The target was a tail assembly chaperone, or possibly one domain of it.

Target sequence: MSNKPWLKKKDERVINVMGAEITLKKISFGDSRNAIQQAFQVDPFTKKSTVDATLLGVLRALYQIKDWNLTDEEGNKLPITLDTFDNLLDEDFVSQIIKEVQEISDEVKAEEKK

Starting binder sequence: FSKEYFMSPLQQTLYDLLKKYPKEEAKKISKELTEDFEESLKKQPLISEDLKDEILLQFKNQIDAVLYYIFYINQ

Predicted starting complex, target first:
């Protein structure tokens, strides 16, 4: 296949998090920008600004998950949505997904710089 | 449609805040917002340093665009 560096690479990777299989895809520029924009917080009364790092991590993970084998207790596949992260998944499991997705992204960027 | 209708939610929030002030005050407030944001971002252990750089750049660009719109286009 020809290498076209101006196109988003179609790299898929399967990771294992606490026994679950998660298929990752490369985040698009637009999804990365949208995740960042959604996580911005500006309080107009105090003039304080911040980023909601947990929301940012969940959104970036969500935008990089193509598929997973997670099921509820009845065996039904859990939808890959923010609601699943917010209301159905264990906090430590969510934290581990966010951490591993970010570590993979950092490794890819480091390799591209070399 | 009004010019505010096409702004992003973040841009609309910044516009509503900064339009209340004269140019030099708005610039001072925007600098304070940016410094507070950078300090908050430095304290985030879950965000990589490369991602922090991108986030900060996006924030600065959005503030600058709003200030330019308020004070350069509407003068």
């Amino acid at each position: 296949m020809s290498n076209k560096p101006w196109l988003k690479k179609k790299d898929e990777r399967v990771i294992n998090v606490m026994g679950a299989e998660i298929t990752l895809k490369k985040i698009s520029f637009g999804d990365s920008r949208n995740a960042i924009q959604q996580a911005f917080q500006v309080d107009p009364f105090t003039k304080k600004s911040t980023v909601d790092a947990t929301l940012l991590g969940v959104l970036r993970a969500l935008y990089q998950i193509k598929d997973w084998n997670l099921t509820d207790e009845e065996g039904n596949k859990l939808p890959i949505t923010l609601d699943t992260f917010d209301n159905l998944l264990d906090e430590d499991f969510v934290s581990q997904i966010i951490k591993e997705v970010q570590e993979i992204s950092d490794e890819v960027k480091a390799e591209e710089k070399k | 449609f009004s010019k505010e209708y096409f702004m992003s939610p973040l841009q609309q929030t910044l516009y509503d805040l900064l339009k209340k002030y004269p140019k030099e005050e708005a610039k001072k407030i925007s600098k304070e917002l940016t410094e507070d944001f950078e300090e908050s971002l430095k304290k985030q252990p879950l965000i990589s340093e490369d991602l922090k750089d991108e986030i900060l750049l996006q924030f600065k660009n959005q503030i600058d665009a709003v200030l330019y719109y308020i004070f350069y286009i509407n003068q």

All structures and binding changes described here were computed, not measured, and reflect how a structure prediction model rated each variant's interface.

## Trial 1

The binder received D36→E in helix 2, with Q44→N and L46→I in the following loop. The starting design could not be placed reliably on the target, so the old residues had no assignable partners. The mutations were predicted to be tolerated, leaving binding about the same. These conservative swaps produced no dependable interface, and the starting design remained the current lead.

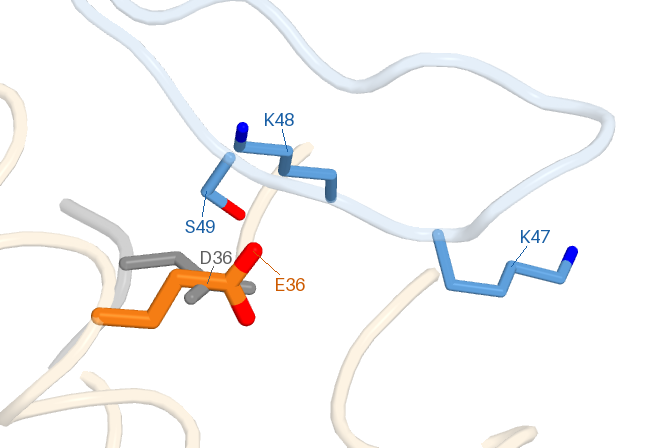
Binder D36→E with target K47, K48 and S49; close-ups show old side chains in gray, new ones in orange and target residues in blue. Dashes in these pictures mark polar contacts in a single prediction; the text counts only contacts that most of the models share.

## Trial 2

I29→V and L33→R changed the binder's helix 2, and F59→L its helix 3, again with no established contacts. This variant was predicted to bind more weakly and was dropped. Its placement stayed uncertain, so contacts could not explain the decline.

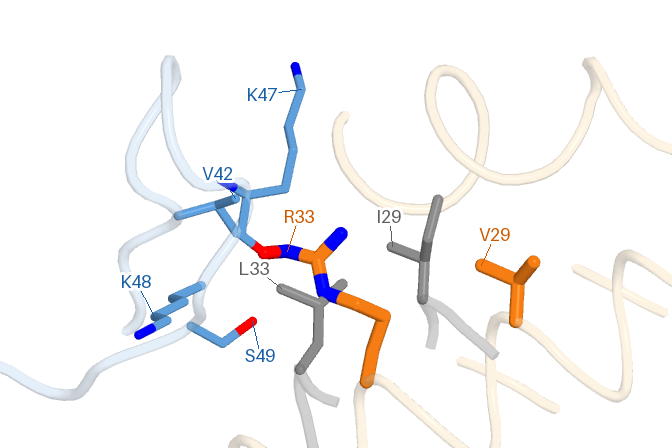
Binder L33→R and I29→V with target V42, K47, K48 and S49.

## Trial 3

L10→A, F37→Y and L51→A altered each of the binder's helices at sites without defined partners. The set was predicted to diminish binding and was not kept. No reliable complex emerged, though trimming the leucines may have removed useful hydrophobic surface.

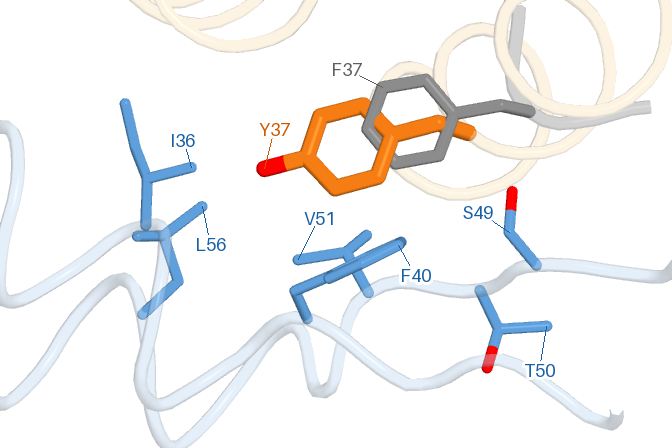
Binder F37→Y with target I36, F40, S49, T50, V51 and L56.

## Trial 4

D36→E and L41→I in helix 2 accompanied D50→F in helix 3, all at binder positions lacking assignable contacts. The combination was predicted to boost binding greatly and became the current lead.

A well-defined complex appeared. Binder F50 lay against target D106, K109, A110 and K113, I41 met target V51, and E36 had no consistent partner. The phenylalanine was the likeliest contributor, though it was not isolated. Lysines have long hydrocarbon stems that can cradle a ring, whereas the old aspartate could have been repelled by target D106.

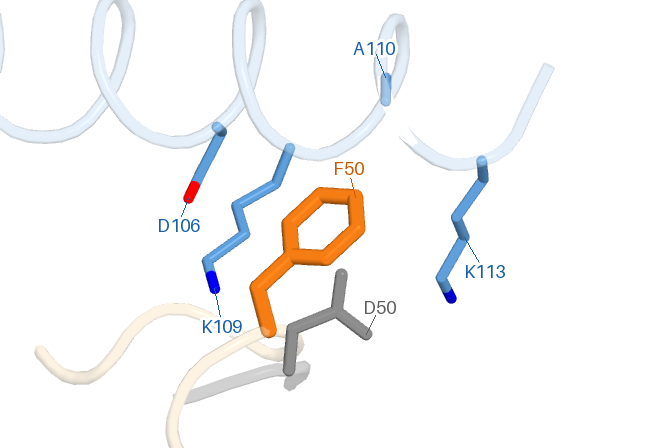
Binder D50→F with target D106, K109, A110 and K113.

## Trial 5

Next came Q44→E, S48→V and Q62→M. In the binder's loop, Q44 had rested on target A53, while S48 touched target Q102 and hydrogen-bonded to target D106. Binder Q62 had grazed target Q37. The changes were predicted to be highly damaging, and the current lead stood.

Binder V48 still touched target Q102 but had no hydroxyl to offer D106, a plausible cause. Binder E44 only brushed target A53, M62 met target F40, and F50 traded target A110 for S105.

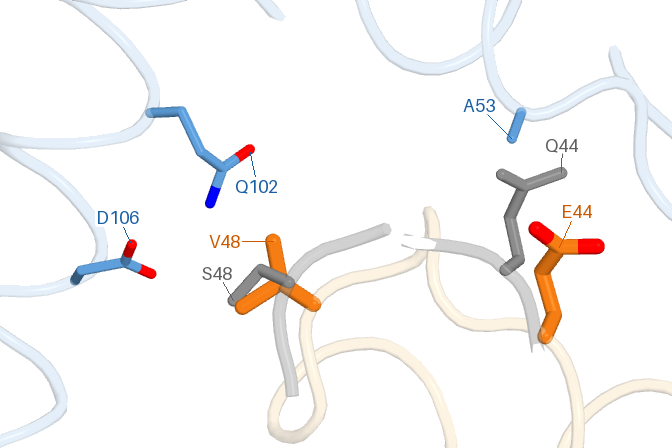
Binder S48→V and Q44→E with target A53, Q102 and D106.

## Trial 6

The mutations were S40→P, L46→M and Q58→R. Binder S40 had skimmed target T50, L46 had contacted target A53, and Q58 had nestled among target R33, I36 and F40. Predicted binding was far weaker, and the variant, which could not be placed reliably, was discarded. Proline may have distorted helix 2, and the new arginine may have been repelled by target R33.

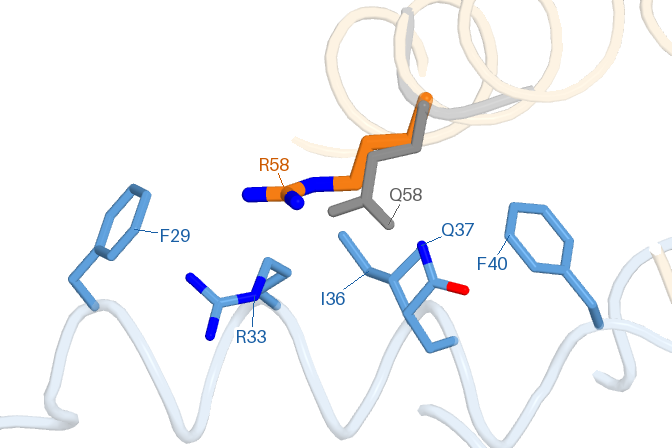
Binder Q58→R, laid onto the earlier design's pose, with target F29, R33, I36, Q37 and F40.

## Trial 7

Q44→N, S48→L and E54→P replaced the binder residues touching, respectively, target A53, the Q102/D106 pair and I36. They were predicted to diminish binding sharply and were not retained. The binding mode became uncertain. Leucine could not supply serine's hydrogen bond, and proline, lacking a backbone NH, probably disturbed helix 3.

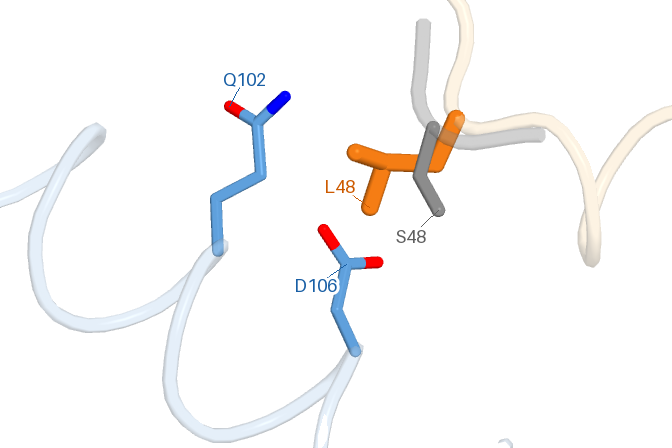
Binder S48→L with target Q102 and D106.

## Trial 8

This trial combined T13→A, I41→L and F59→Y. Binder T13 had touched target V42, I41 target V51, and F59 target F40 and S49. The set was predicted to be advantageous and became the current lead.

Binder A13 and Y59 kept their predecessors' partners, while the restored L41 had none, suggesting that isoleucine there was dispensable. Binder I55 gained target F40, but L17 lost target K47 and Q44 lost target A53. Tyrosine may suit a site that is both aromatic and polar, although the contacts did not clearly explain the gain.

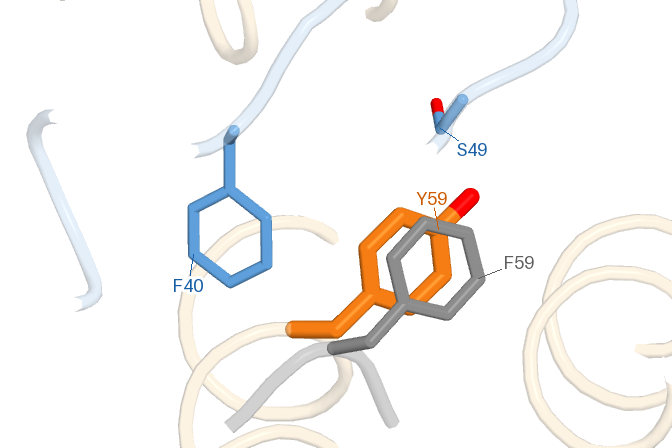
Binder F59→Y with target F40 and S49.

## Trial 9

S2→D, F50→N and Y59→F followed. Binder S2 had no regular partner, F50 covered target D106, K109, A110 and K113, and Y59 met target F40 and S49. The variant was predicted to bind much more weakly and was set aside.

Binder N50 only grazed target D106 and K109, while F59 kept its partners. Losing the ring at 50 probably outweighed the additions: binder S48 hydrogen-bonded to target Q102, L51 reached target L56, and E54 formed a salt bridge with target K109.

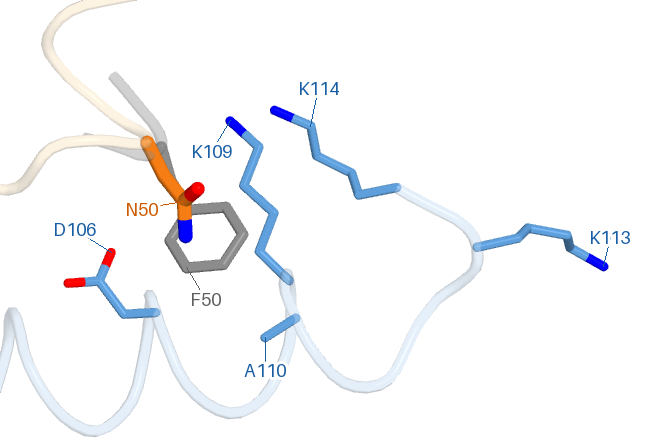
Binder F50→N with target D106, K109, A110, K113 and K114.

## Trial 10

The binder took S8→T and L33→T, at sites without lasting target contacts, and Q62→N, where the glutamine had leaned on target F40. Together they were predicted to boost binding, making this the current lead.

Binder N62 hydrogen-bonded to target Q37, Q44 regained target A53, and neither threonine engaged the target consistently. The shorter amide may have been better positioned to pair with Q37, though indirect effects of the threonines could not be excluded.

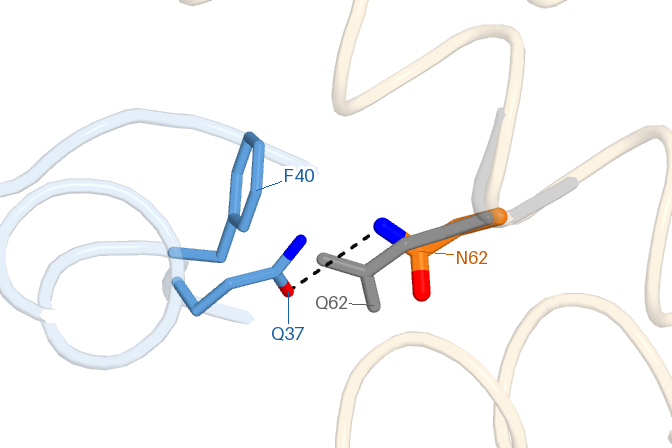
Binder Q62→N with target Q37 and F40.

## Trial 11

E36→D and L57→I changed binder residues with no persistent partners, while F50→Y altered the ring lying on target D106, K109, A110 and K113. All were predicted to be tolerated, with little change in binding, so the current lead stayed. Binder Y50 held the same contacts, suggesting that this patch wanted a ring and was indifferent to the hydroxyl.

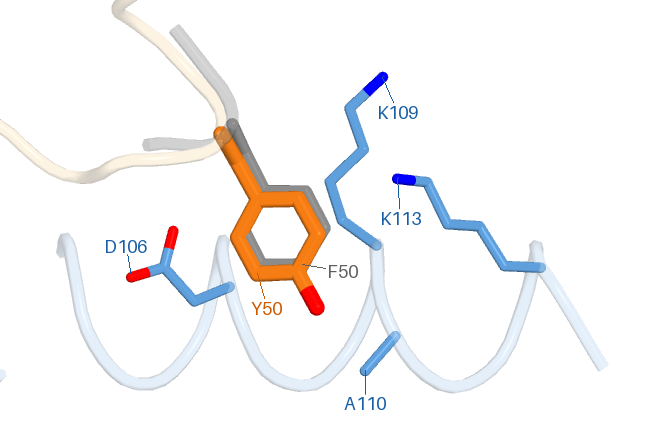
Binder F50→Y with target D106, K109, A110 and K113.

## Trial 12

The mutations were L10→M, I47→M and Y59→F. Binder L10 had touched target F40, I47 target V51 and A53, and Y59 target F40 and S49. The result was predicted to bind far more weakly and was dropped.

Both methionines kept the old partners, and new hydrogen bonds linked binder M10 and T8 to target Q37, and E54 to target S32. However, binder F59 lost target S49, I55 lost target F40, Q44 lost target A53, and Q58 lost its hydrogen bond to the target's R33 backbone. The extra polar contacts apparently could not compensate for this rearrangement.

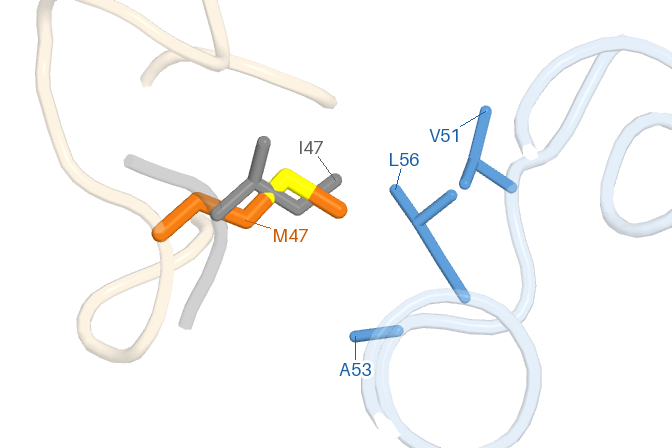
Binder I47→M with target V51, A53 and L56.

## Trial 13

L10→K, S48→P and Q58→N were tried together. Binder L10 had met target F40, S48 target Q102 and D106, and Q58 target I36, F40 and R33, including the backbone hydrogen bond. The trio was predicted to be severely damaging and was not kept. No dependable complex remained. Lysine put a charge at a hydrophobic contact, proline removed the hydroxyl, and asparagine may have been too short to reach the target's backbone.

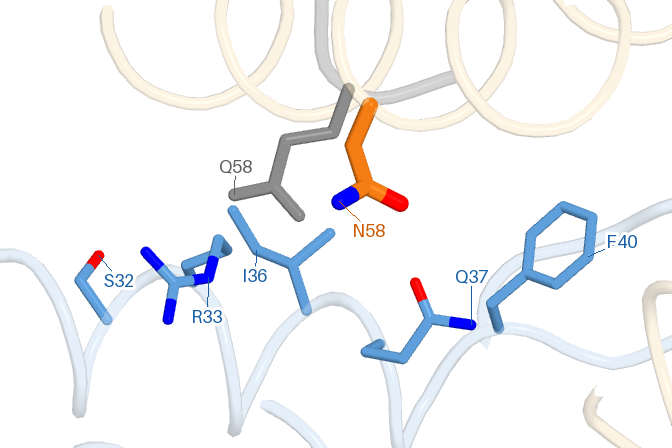
Binder Q58→N with target S32, R33, I36, Q37 and F40.

## Trial 14

I47→Y, L51→T and E54→M replaced binder residues that had rested, respectively, on target V51 and A53, on R60 and on I36. A steep fall in binding was predicted, leaving the current lead in place. The binder's position became uncertain. Tyrosine may have crowded its site, while threonine offered less hydrocarbon than leucine to the stem of target R60.

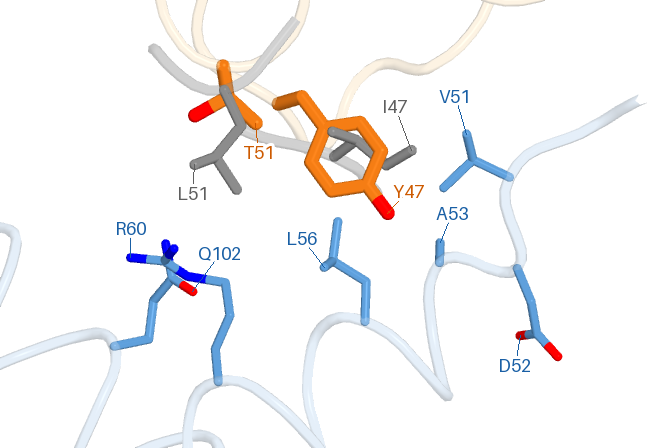
Binder I47→Y and L51→T with target V51, D52, A53, L56, R60 and Q102.

## Trial 15

F50→P, L51→H and E54→L all fell in helix 3. Binder F50 had covered target D106, K109, A110 and K113, L51 target R60, and E54 target I36. They were predicted to diminish binding greatly and were discarded.

Binder H51 hydrogen-bonded to target R60, Y59 did so to target S49, and L54 added target F29. Yet binder P50 made no steady contact, and S48 lost target Q102 and D106. Removing the ring probably loosened that whole end of the interface.

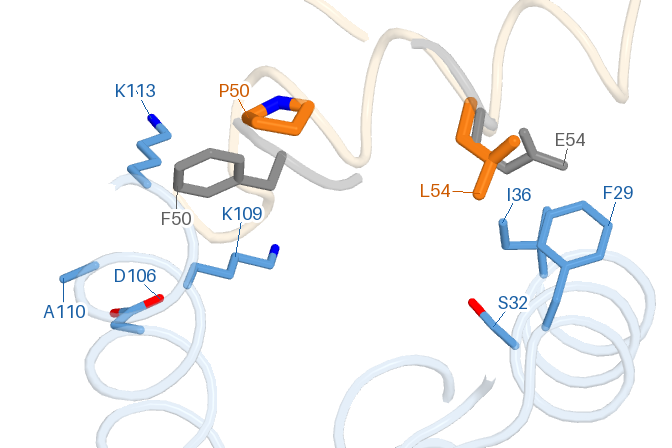
Binder F50→P and E54→L with target F29, S32, I36, D106, K109, A110 and K113.

## Trial 16

This variant carried L46→T, I47→M and F50→A. Binder L46 had brushed target A53, I47 had touched target V51 and A53, and F50 had occupied the patch around target K109. It was predicted to bind much more weakly and was not adopted.

Binder A50 merely grazed target K109, M47 kept only target A53, and T46 disengaged. Despite small gains elsewhere, unchanged binder S48 again lost both partners, suggesting that the ring at 50 helped hold the loop against the target.

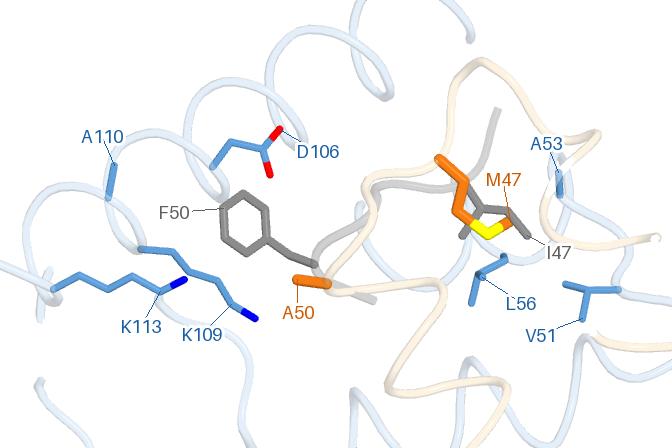
Binder I47→M and F50→A with target V51, A53, L56, D106, K109, A110 and K113.

## Trial 17

L46→K, L51→I and Y59→S changed binder residues that had, respectively, skimmed target A53, touched target R60, and met target F40 and S49. The set was predicted to be very damaging, so the current lead remained. No reliable placement was found. Serine could not replace a ring against target F40, and β-branched isoleucine may have suited the helix less well than leucine.

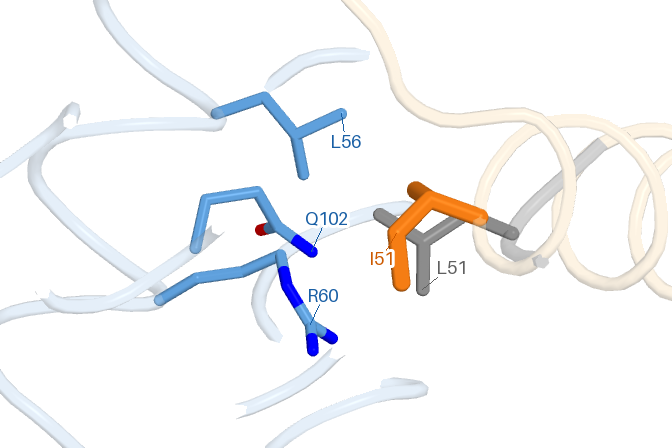
Binder L51→I with target L56, R60 and Q102.

## Trial 18

Next were F37→W, I55→V and Y59→K. Binder F37 had lain across target F40, S49, T50 and V51, I55 against target I36 and F40, and Y59 against target F40 and S49. Far weaker binding was predicted, and the variant was dropped. Its binding mode was unresolved, but adding bulk, trimming a side chain and introducing charge together probably spoiled the fit around target F40.

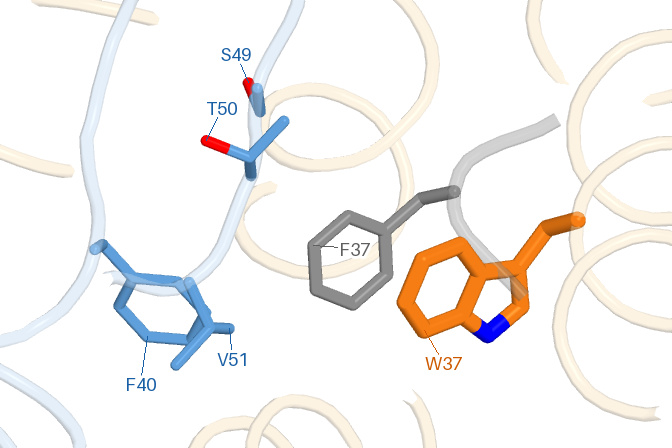
Binder F37→W, laid onto the earlier design's pose, with target F40, S49, T50 and V51.

## Trial 19

L10→M, A13→F and I47→W replaced binder residues touching, respectively, target F40, V42, and the V51/A53 pair. They were predicted to diminish binding severely and were not kept. The complex lost its definition, perhaps because the large rings did not fit where smaller side chains had sat.

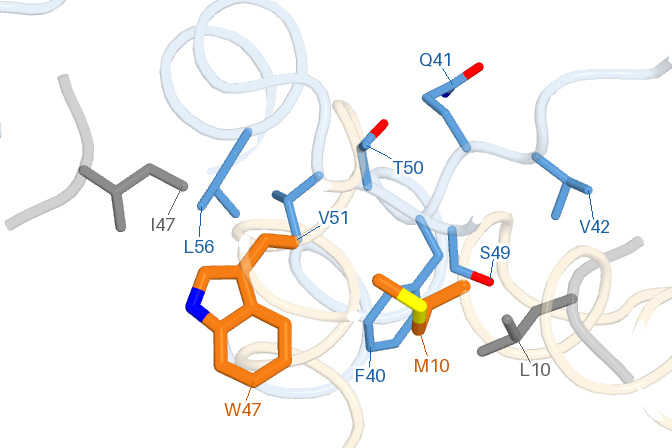
Binder L10→M and I47→W, laid onto the earlier design's pose, with target F40, Q41, V42, S49, T50, V51 and L56.

## What the target wants

The best design came from trial 10 and was predicted to bind far more tightly than the start. It carried S8→T, T13→A, L33→T, D36→E, D50→F, F59→Y and Q62→N.

Final binder sequence: FSKEYFMTPLQQALYDLLKKYPKEEAKKISKETTEEFEESLKKQPLISEFLKDEILLQYKNNIDAVLYYIFYINQ

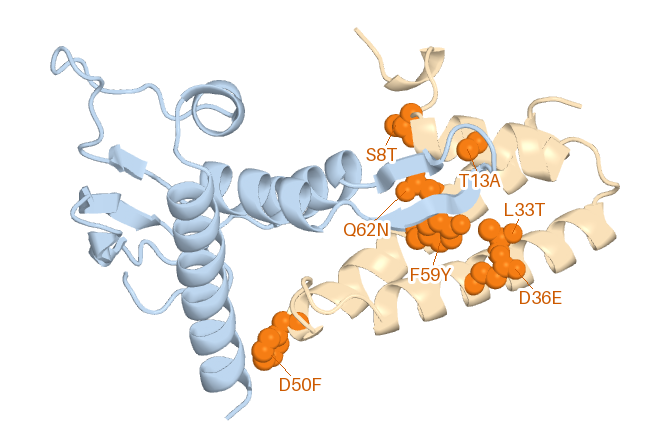
The whole final complex, with the target pale blue, the binder pale orange and side chains that differ from the start as orange spheres.

The predictions most clearly favored an aromatic ring, phenylalanine or tyrosine, at binder position 50, against target D106, K109, A110 and K113. They also favored a close, largely hydrophobic fit around target F40 and I36, supplied by binder L10, F37, I55 and Y59, with E54 alongside. Modest nonpolar side chains suited the other sites: binder A13 on target V42, I47 on target V51 and A53, and L51 on target R60. The preferred polar residues were binder S48, Q58 and N62, hydrogen-bonding to target D106, the R33 backbone and Q37, respectively.

Because mutations came in groups, each preference remains an inference. The predictions disfavored losing the ring at binder 50 or 59, replacing S48 or Q58, adding bulk at 13, 37 or 47, and putting proline in the contacting helices. New hydrogen bonds did not rescue predicted binding when the established packing was lost.